# Tuning a minibinder against EthD

The target is the ethyl tert-butyl ether degradation protein EthD from Burkholderiaceae.

Target sequence: MQLCLFTAAADGGVPAPDVPTLRQAAVDGTGLQQIIVHRAIASATGLDPRISEKSDAPAWVVQWYFDALDALEHAARDGGPIQRALASSLPAPHHAALSTYQVMGVRRYTLAAPAPARDASSRCSYLVTYEGPAQDPHAWLSHYLAHHPPLMRELPGLRELEIYTRVDSATSLPFTRSDAMQRNKVVFDDPAALAVALASPIRDAMRRDFNALPPFAGGTPHCAMHSTYCNLLAQ

Starting binder sequence: MKFLKYSSNLSEEELERNVDYYVEYFKREIRERSGDDSDLSEEDERLVRKLLRIYLRRGNKSLLYYAYYLFVY

Predicted complex (target, then binder):
Amino acid sequence: MQLCLFTAAADGGVPAPDVPTLRQAAVDGTGLQQIIVHRAIASATGLDPRISEKSDAPAWVVQWYFDALDALEHAARDGGPIQRALASSLPAPHHAALSTYQVMGVRRYTLAAPAPARDASSRCSYLVTYEGPAQDPHAWLSHYLAHHPPLMRELPGLRELEIYTRVDSATSLPFTRSDAMQRNKVVFDDPAALAVALASPIRDAMRRDFNALPPFAGGTPHCAMHSTYCNLLAQ
Amino acid sequence: MKFLKYSSNLSEEELERNVDYYVEYFKREIRERSGDDSDLSEEDERLVRKLLRIYLRRGNKSLLYYAYYLFVY
């Protein structure tokens, strides 16, 4: 079992938290396994007018990985270590109101491509959110899981593939709860590798599968990110 | 799938009986999806049972669905 807490800032004026600060503030025996800090790629926010017109993308996202729901709920309580770790990056109450969180279950796919070197701490991620709702949530998710990940696994240069589904929790962070029906992440070595993958022929099949999804509402924001990894299990 | 009673106060016998129901439901769904005698590995069955015990004690249906989609699909 693996769970992920997503914490995000919607406003580009809020600086991303740095990994050393997060590691030092959050780590005290909490069952936290990994932290990933994602920062929006500037070319995605300033160089494409269509992406500018979709400026509801978060400026940064932090993923907090846990192996137990109780550990996550304890860490993500009001006044808890997650809130304290983010405090320097959320200096004003109005920035907390613009911040979101969501707890999700992780499905990590095993890939045939060689793994990156274990001390590689920087990657490029493509974060996708399906806001929902779907007309039939179970039919939608069943179709997605049967058809889309097999195509995503064919993306050239793919290093990681994760699918996230809702998990209800007793968390009480002083942020807005997000209720996305599904999230996913594809990871590449750098922005150039992401660009090659996004231009690859498999994208035609992925678009056809997207158009065949059962009826759903809400947006599907796609966010290119610089990602910094902090593996806490090395302690 | 029918939704069995959940409670923090289930007896261990009732808990394991209800866990067994969901495990057999998952195994049937795997076979129907695959079209063969595919089944949960011993390791995967241990994880499914752990998730189902948490669900049955807390009533957190999202854990039941997370387990279902993780292992059936």

All structures and binding outcomes here are predictions, with no affinity measurements behind them.

## Variant 1

The binder receives isoleucine in place of Leu40 and phenylalanine in place of Tyr73, and predicted binding is improved. At terminal position 73, losing the hydroxyl costs a hydrogen bond to target Ser142, but the ring adds target Ala146 to its packing against Ser142 and Leu145. This largely nonpolar patch may suit phenylalanine, although loop position 40, which makes no steady contact, could also contribute. This variant becomes the parent sequence.

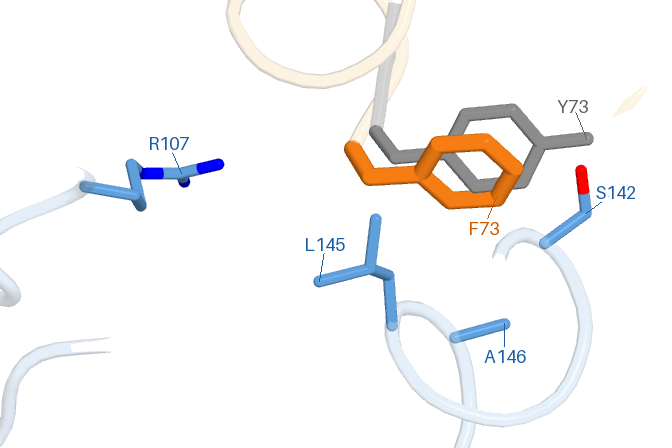
Phenylalanine (orange) in place of binder Tyr73 (gray), with target Arg107, Ser142, Leu145 and Ala146 (blue). Throughout, dashed lines are the polar contacts of just the one model drawn; the text goes by what most predictions agree on, which may be fewer bonds.

## Variant 2

Isoleucine in place of Asn60, alanine in place of Tyr65, phenylalanine in place of Tyr69 and methionine in place of Phe73 are predicted to be strongly deleterious. No reliable binding mode emerges. In the parent sequence, Asn60 hydrogen-bonds to the backbone of target Asp168, and Tyr69 to target His138. Neither replacement side chain can do this, which may explain part of the loss.

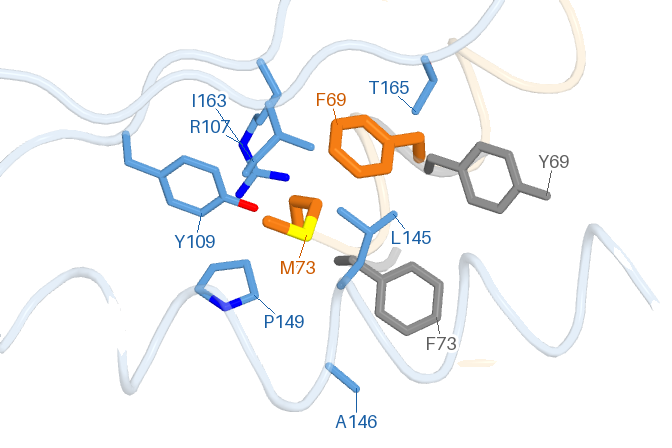
Phenylalanine at 69 and methionine at 73, overlaid on the parent complex near target Arg107, Leu145 and Ala146.

## Variant 3

With aspartate in place of Leu70 and threonine in place of Phe73, predicted binding is sharply reduced. The binder's placement becomes uncertain. Leu70 ordinarily lies against target Arg107. Aspartate might seem a natural partner for arginine, but the pair of changes removes much nonpolar surface, which probably outweighs any charge attraction.

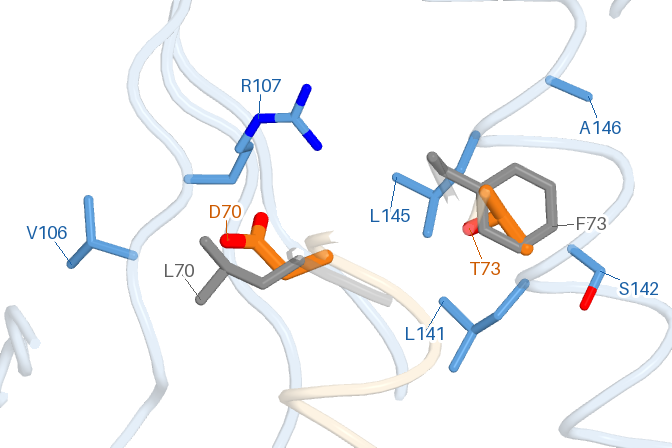
Aspartate at 70 and threonine at 73, overlaid on the parent complex near target Arg107, Ser142 and Leu145.

## Variant 4

Glutamine in place of both Arg33 and Phe73 is predicted to be highly deleterious. The complex cannot be modelled with confidence. Arg33, in the binder's first helix, only grazes target Ala146, so the likelier cause is exchanging the ring at 73 for a flexible, polar side chain.

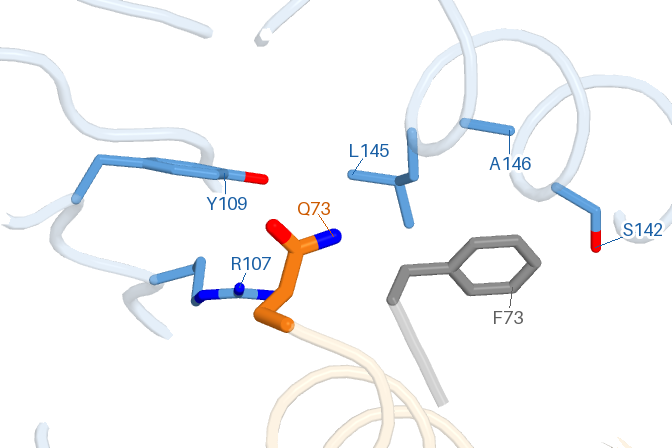
Glutamine at 73, overlaid on the parent complex near target Ser142, Leu145 and Ala146.

## Variant 5

Glutamate in place of Lys2, lysine in place of Ile30, aspartate in place of Ser34 and phenylalanine in place of Tyr66 leave predicted binding essentially unchanged. Only position 66, in the third helix, contacts the target steadily. It loses hydrogen bonds to the backbone of target Gln2 and Val106, and packing against Val167, but still covers Gly105 and Val106. New backbone hydrogen bonds from binder Lys50 to target Asp67 and binder Tyr69 to target Arg107 may compensate. The parent sequence is retained.

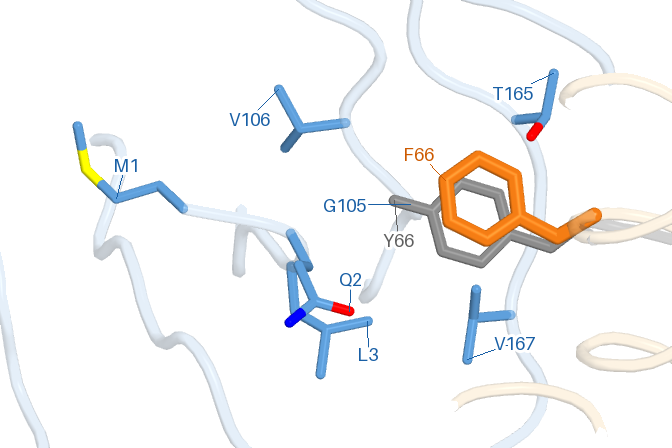
Phenylalanine in place of Tyr66, with target Gln2, Gly105, Val106 and Val167.

## Variant 6

Predicted binding is greatly reduced by arginine in place of Tyr69, glutamine in place of Leu70 and histidine in place of Phe73. No dependable complex results. The original residues cover target Leu141, Leu145 and Arg107. Their more polar replacements probably suit the leucines poorly, and the new arginine may be repelled by the target's.

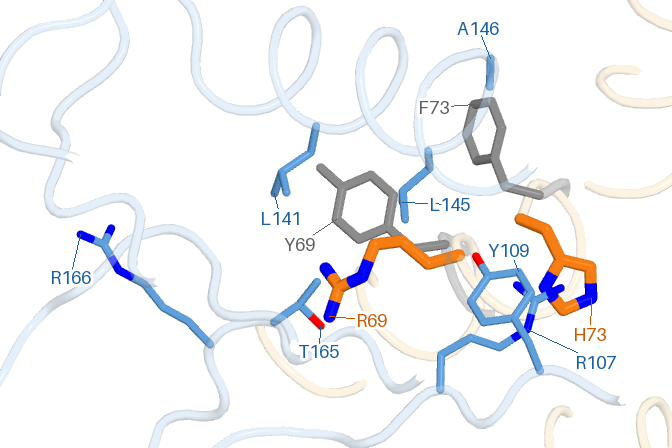
Arginine at 69 and histidine at 73, overlaid on the parent complex near target Arg107, Leu141 and Leu145.

## Variant 7

Aspartate in place of Glu24, alanine in place of Leu47, threonine in place of Ile54 and phenylalanine in place of Tyr66 are predicted to be beneficial. Phe66 again lacks the hydroxyl's hydrogen bonds, but now packs against target Gln2 as well as Gly105, Val106 and Val167.

In the second helix, positions 47 and 51 shift from target Met1 to Gln2, which the Ala47 backbone also hydrogen-bonds. Thr54 gives up a marginal contact, Asp24 makes none, and Lys50 bonds to the backbone of target Asp67. Smaller side chains may let this helix settle more comfortably, though no single change is isolated. All four enter the parent sequence.

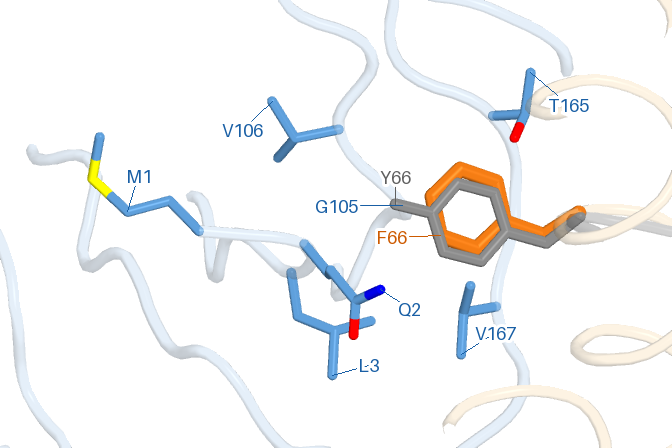
Phenylalanine in place of Tyr66, with target Met1, Gln2, Gly105, Val106 and Val167.

## Variant 8

Valine in place of Ser62, isoleucine in place of Leu63, proline in place of Leu70 and lysine in place of Phe73 are predicted to be severely deleterious. The binder finds no convincing position. Valine lacks the hydroxyl of Ser62, which bonds to the backbone of target Asp168. Proline and the two β-branched residues may also destabilize the third helix, which carries most of the interface.

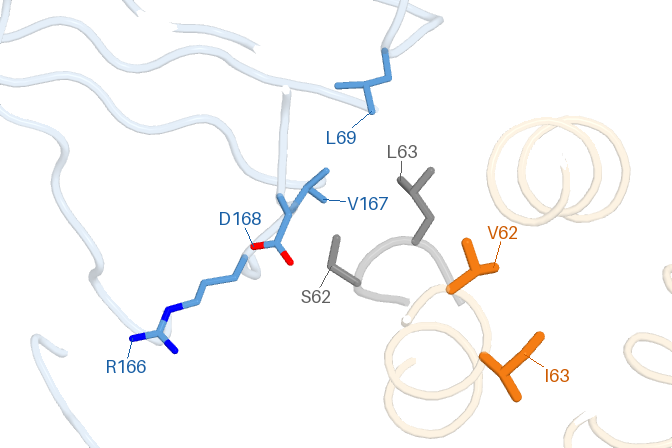
Valine at 62 and isoleucine at 63, overlaid on the parent complex near target Leu69, Val167 and Asp168.

## Variant 9

With glutamate in place of Lys50, asparagine in place of Arg58 and tryptophan in place of Phe66, predicted binding is reduced. Tryptophan keeps the ring's contacts and adds target Leu3. However, position 50 loses its bond to target Asp67, position 58 loses salt bridges to target Asp70 and Glu73, and Ala47 and Leu51 lose interactions with target Gln2. Removing positive charge opposite an acidic surface plausibly outweighs the extra packing. The parent sequence stands.

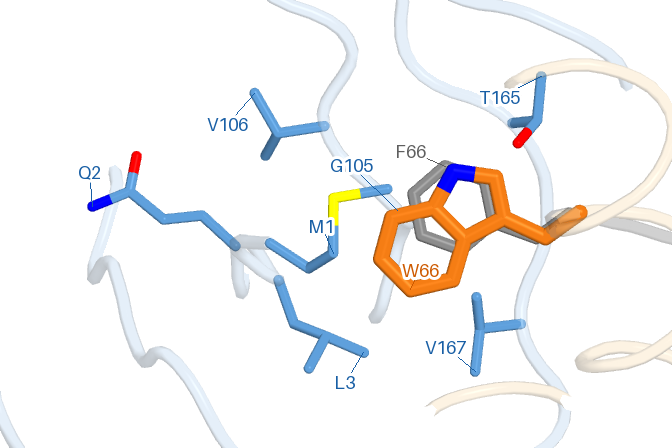
Tryptophan in place of Phe66, with target Gln2, Leu3, Gly105 and Val167.

## Variant 10

Alanine in place of Arg58, tryptophan in place of Phe66, lysine in place of Tyr69 and threonine in place of Phe73 leave predicted binding much reduced. No trustworthy arrangement is found. Tryptophan is accommodated in variant 9, so suspicion falls more on removing the salt-bridging arginine together with both rings that cover target Leu145.

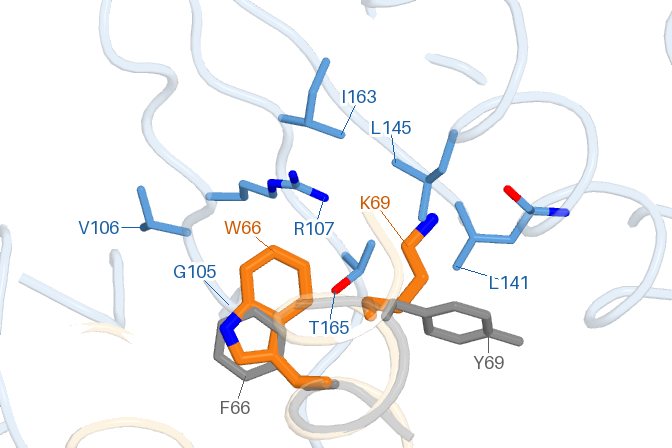
Tryptophan at 66 and lysine at 69, overlaid on the parent complex near target Val106, Arg107 and Leu145.

## Variant 11

The pairing of phenylalanine in place of Leu63 with methionine in place of Phe66 is predicted to be deleterious. Phe63 keeps target Leu69 and trades Val167 for Leu3. Met66 holds only target Val167, abandoning Gln2, Gly105 and Val106. The second helix also loses interactions with target Gln2 and Asp67, although binder Tyr68 gains target His138. A flat ring seems to cover the strand surface around Gly105 better than a flexible chain. Neither change is kept.

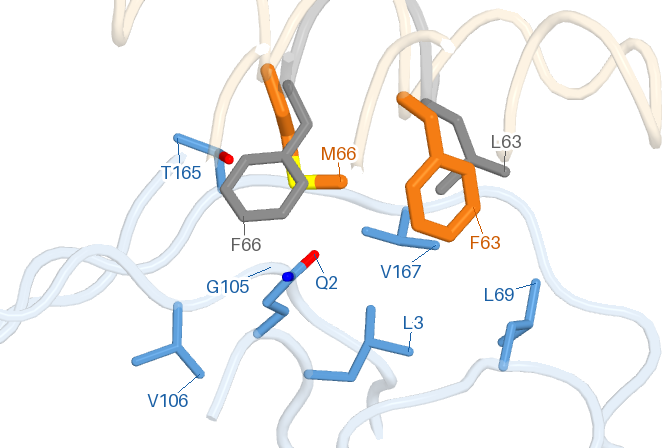
Phenylalanine at 63 and methionine at 66, with target Leu3, Leu69, Gly105 and Val167.

## Variant 12

Predicted binding is markedly reduced with lysine in place of Ala47, glutamate in place of Arg58, phenylalanine in place of Leu63 and tyrosine in place of Phe66. The docking geometry is unresolved. Tyrosine is accommodated at 66 in the starting binder, so charge reversal at 58, opposite target Asp70 and Glu73, is a likelier cause, perhaps with crowding at 47 and 63.

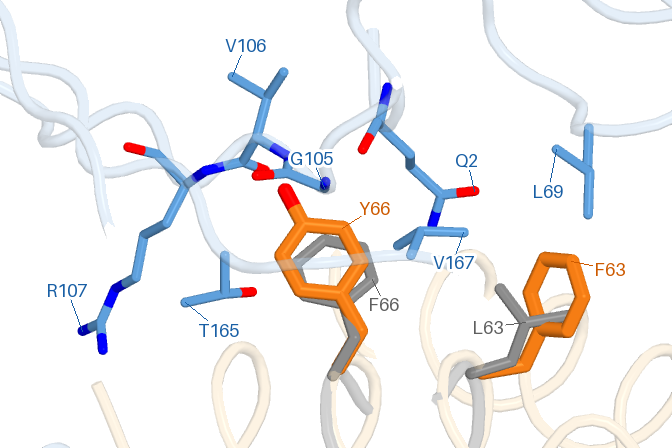
Phenylalanine at 63 and tyrosine at 66, overlaid on the parent complex near target Gln2, Leu69 and Val167.

## Variant 13

Valine in place of Ala47, asparagine in place of Arg58, arginine in place of Ser62 and isoleucine in place of Phe66 are predicted to be strongly deleterious. No credible complex forms. Besides losing the salt bridges and the ring at 66, this variant puts a long side chain where serine fits closely against target Val167 and Asp168.

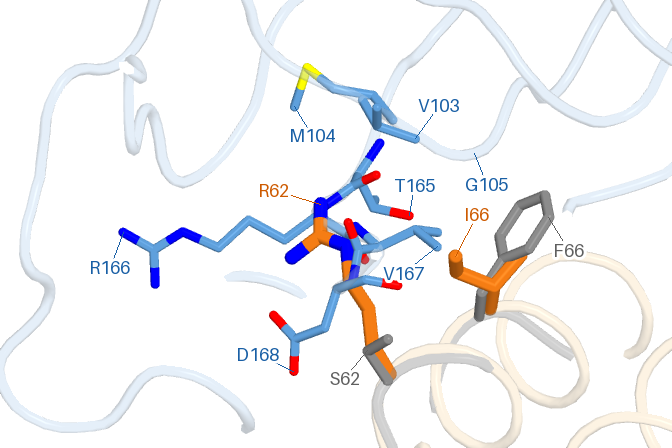
Arginine at 62 and isoleucine at 66, overlaid on the parent complex near target Gly105, Val167 and Asp168.

## Variant 14

With threonine in place of Tyr6 and lysine in place of both Ile30 and Glu32, predicted binding is improved. None of these positions contacts the target steadily, so their own contacts offer no explanation. Elsewhere, Lys50 gains a salt bridge to target Asp67 and Tyr68 packs against target His138, while the Ala47 backbone bond, Leu51's contact with target Gln2 and Phe66's with target Val167 disappear. An indirect effect through fold or charge is possible. This becomes the parent sequence.

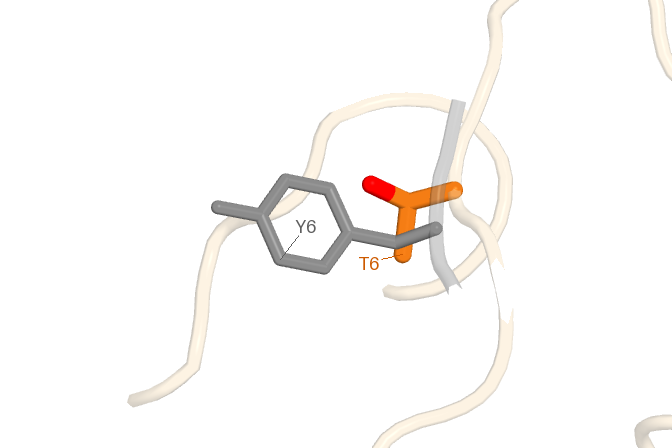
Threonine in place of Tyr6, with no target residue near enough to show.

## Variant 15

Methionine in place of Ala47, tyrosine in place of Ser62, alanine in place of Leu63 and tyrosine in place of Phe66 leave predicted binding greatly reduced. The binder shifts: Met47 meets target Met1 and Leu3, Tyr62 moves to target Pro137, and Tyr66 to target Leu141, Thr165, Arg166 and Met181. Ala63 loses target Leu69 and Val167, and the Lys50 salt bridge disappears. Added bulk at 62 and lost bulk at 63 may together unseat the helix.

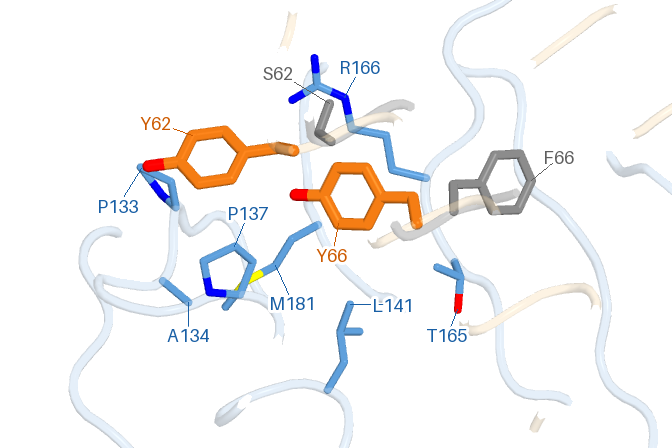
Tyrosines at 62 and 66 near target Pro137, Leu141 and Arg166, with the parent binder overlaid on the variant complex.

## Variant 16

Tyrosine in place of Arg33, serine in place of Ala47 and proline in place of Arg58 are predicted to be highly deleterious. Tyr33 gains packing against target Ala146, and Ser47 hydrogen-bonds to target Gln2. Yet the salt bridges from both 58 and Lys50 vanish, as does Phe66's contact with target Gln2. Proline probably costs both charge pairing and helical stability.

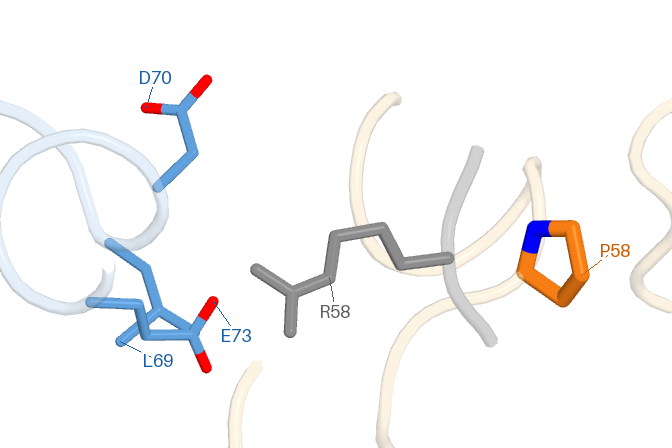
Proline in place of Arg58, with target Leu69, Asp70 and Glu73.

## Variant 17

Predicted binding is sharply reduced by tyrosine in place of Ser62 and glutamate in place of Tyr69. The binder's orientation is left uncertain. Tyrosine probably crowds target Val167 and Asp168, while glutamate brings charge to where a ring covers target Leu141 and Leu145.

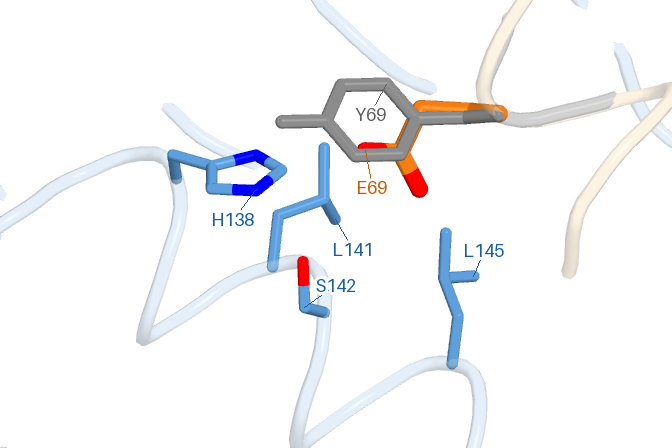
Glutamate at 69, overlaid on the parent complex near target His138, Leu141 and Leu145.

## Variant 18

Tyrosine in place of Ser62, combined with alanine in place of Phe73, is predicted to be severely deleterious. No well-defined complex emerges. Crowding at 62 and lost packing against target Ser142, Leu145 and Ala146 could each be responsible. The parent sequence is kept.

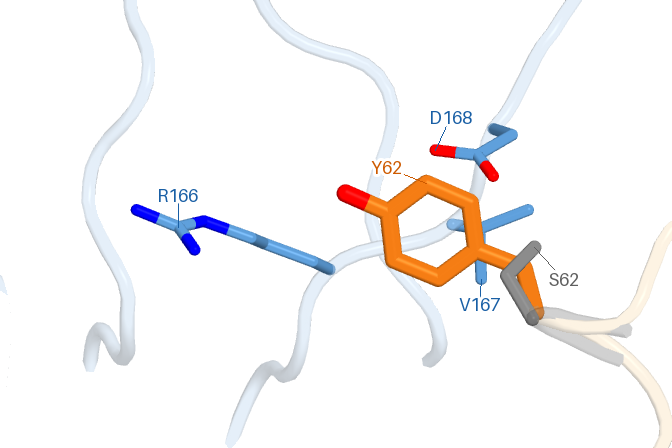
Tyrosine at 62, overlaid on the parent complex near target Arg166, Val167 and Asp168.

## What the predictions favor

The best design is variant 14, which also carries the changes of variants 1 and 7. Its interface is confidently modelled, and its predicted binding is much improved over the start.

Final binder sequence: MKFLKTSSNLSEEELERNVDYYVDYFKREKRKRSGDDSDISEEDERAVRKLLRTYLRRGNKSLLYFAYYLFVF

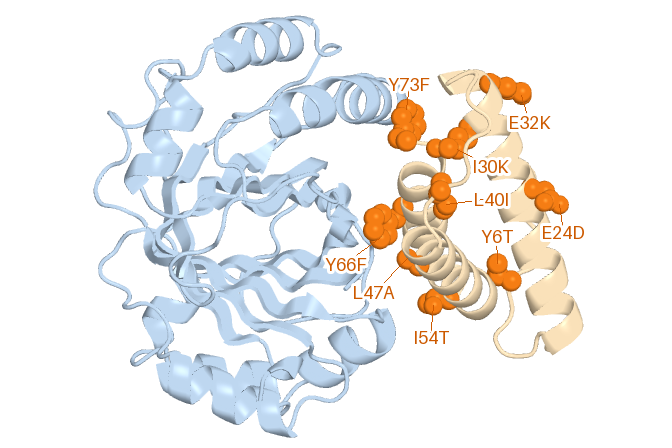
The final complex, with the target pale blue, the binder pale orange and changed side chains as orange spheres.

Since every variant combines changes, preferences at single positions are inferences. The predictions favor three aromatic anchors near the binder's C-terminus: Phe66 over target Gly105 and Val106, Tyr69 against target His138, Leu141 and Leu145, and Phe73 against target Ser142, Leu145 and Ala146. Leucines at 63 and 70 add packing against target Leu69 and Arg107, respectively.

Around this core, the predictions favor Asn60 and a small Ser62 bonding to the backbone of target Asp168, and a compact residue at 47 beside target Gln2. Positive side chains suit the acidic edge, with Lys50 facing target Asp67 and Arg58 facing target Asp70 and Glu73. The changes to avoid are bulk at 62, loss of these positive charges, proline in the contacting helices, and small, flexible or charged replacements for the aromatic anchors.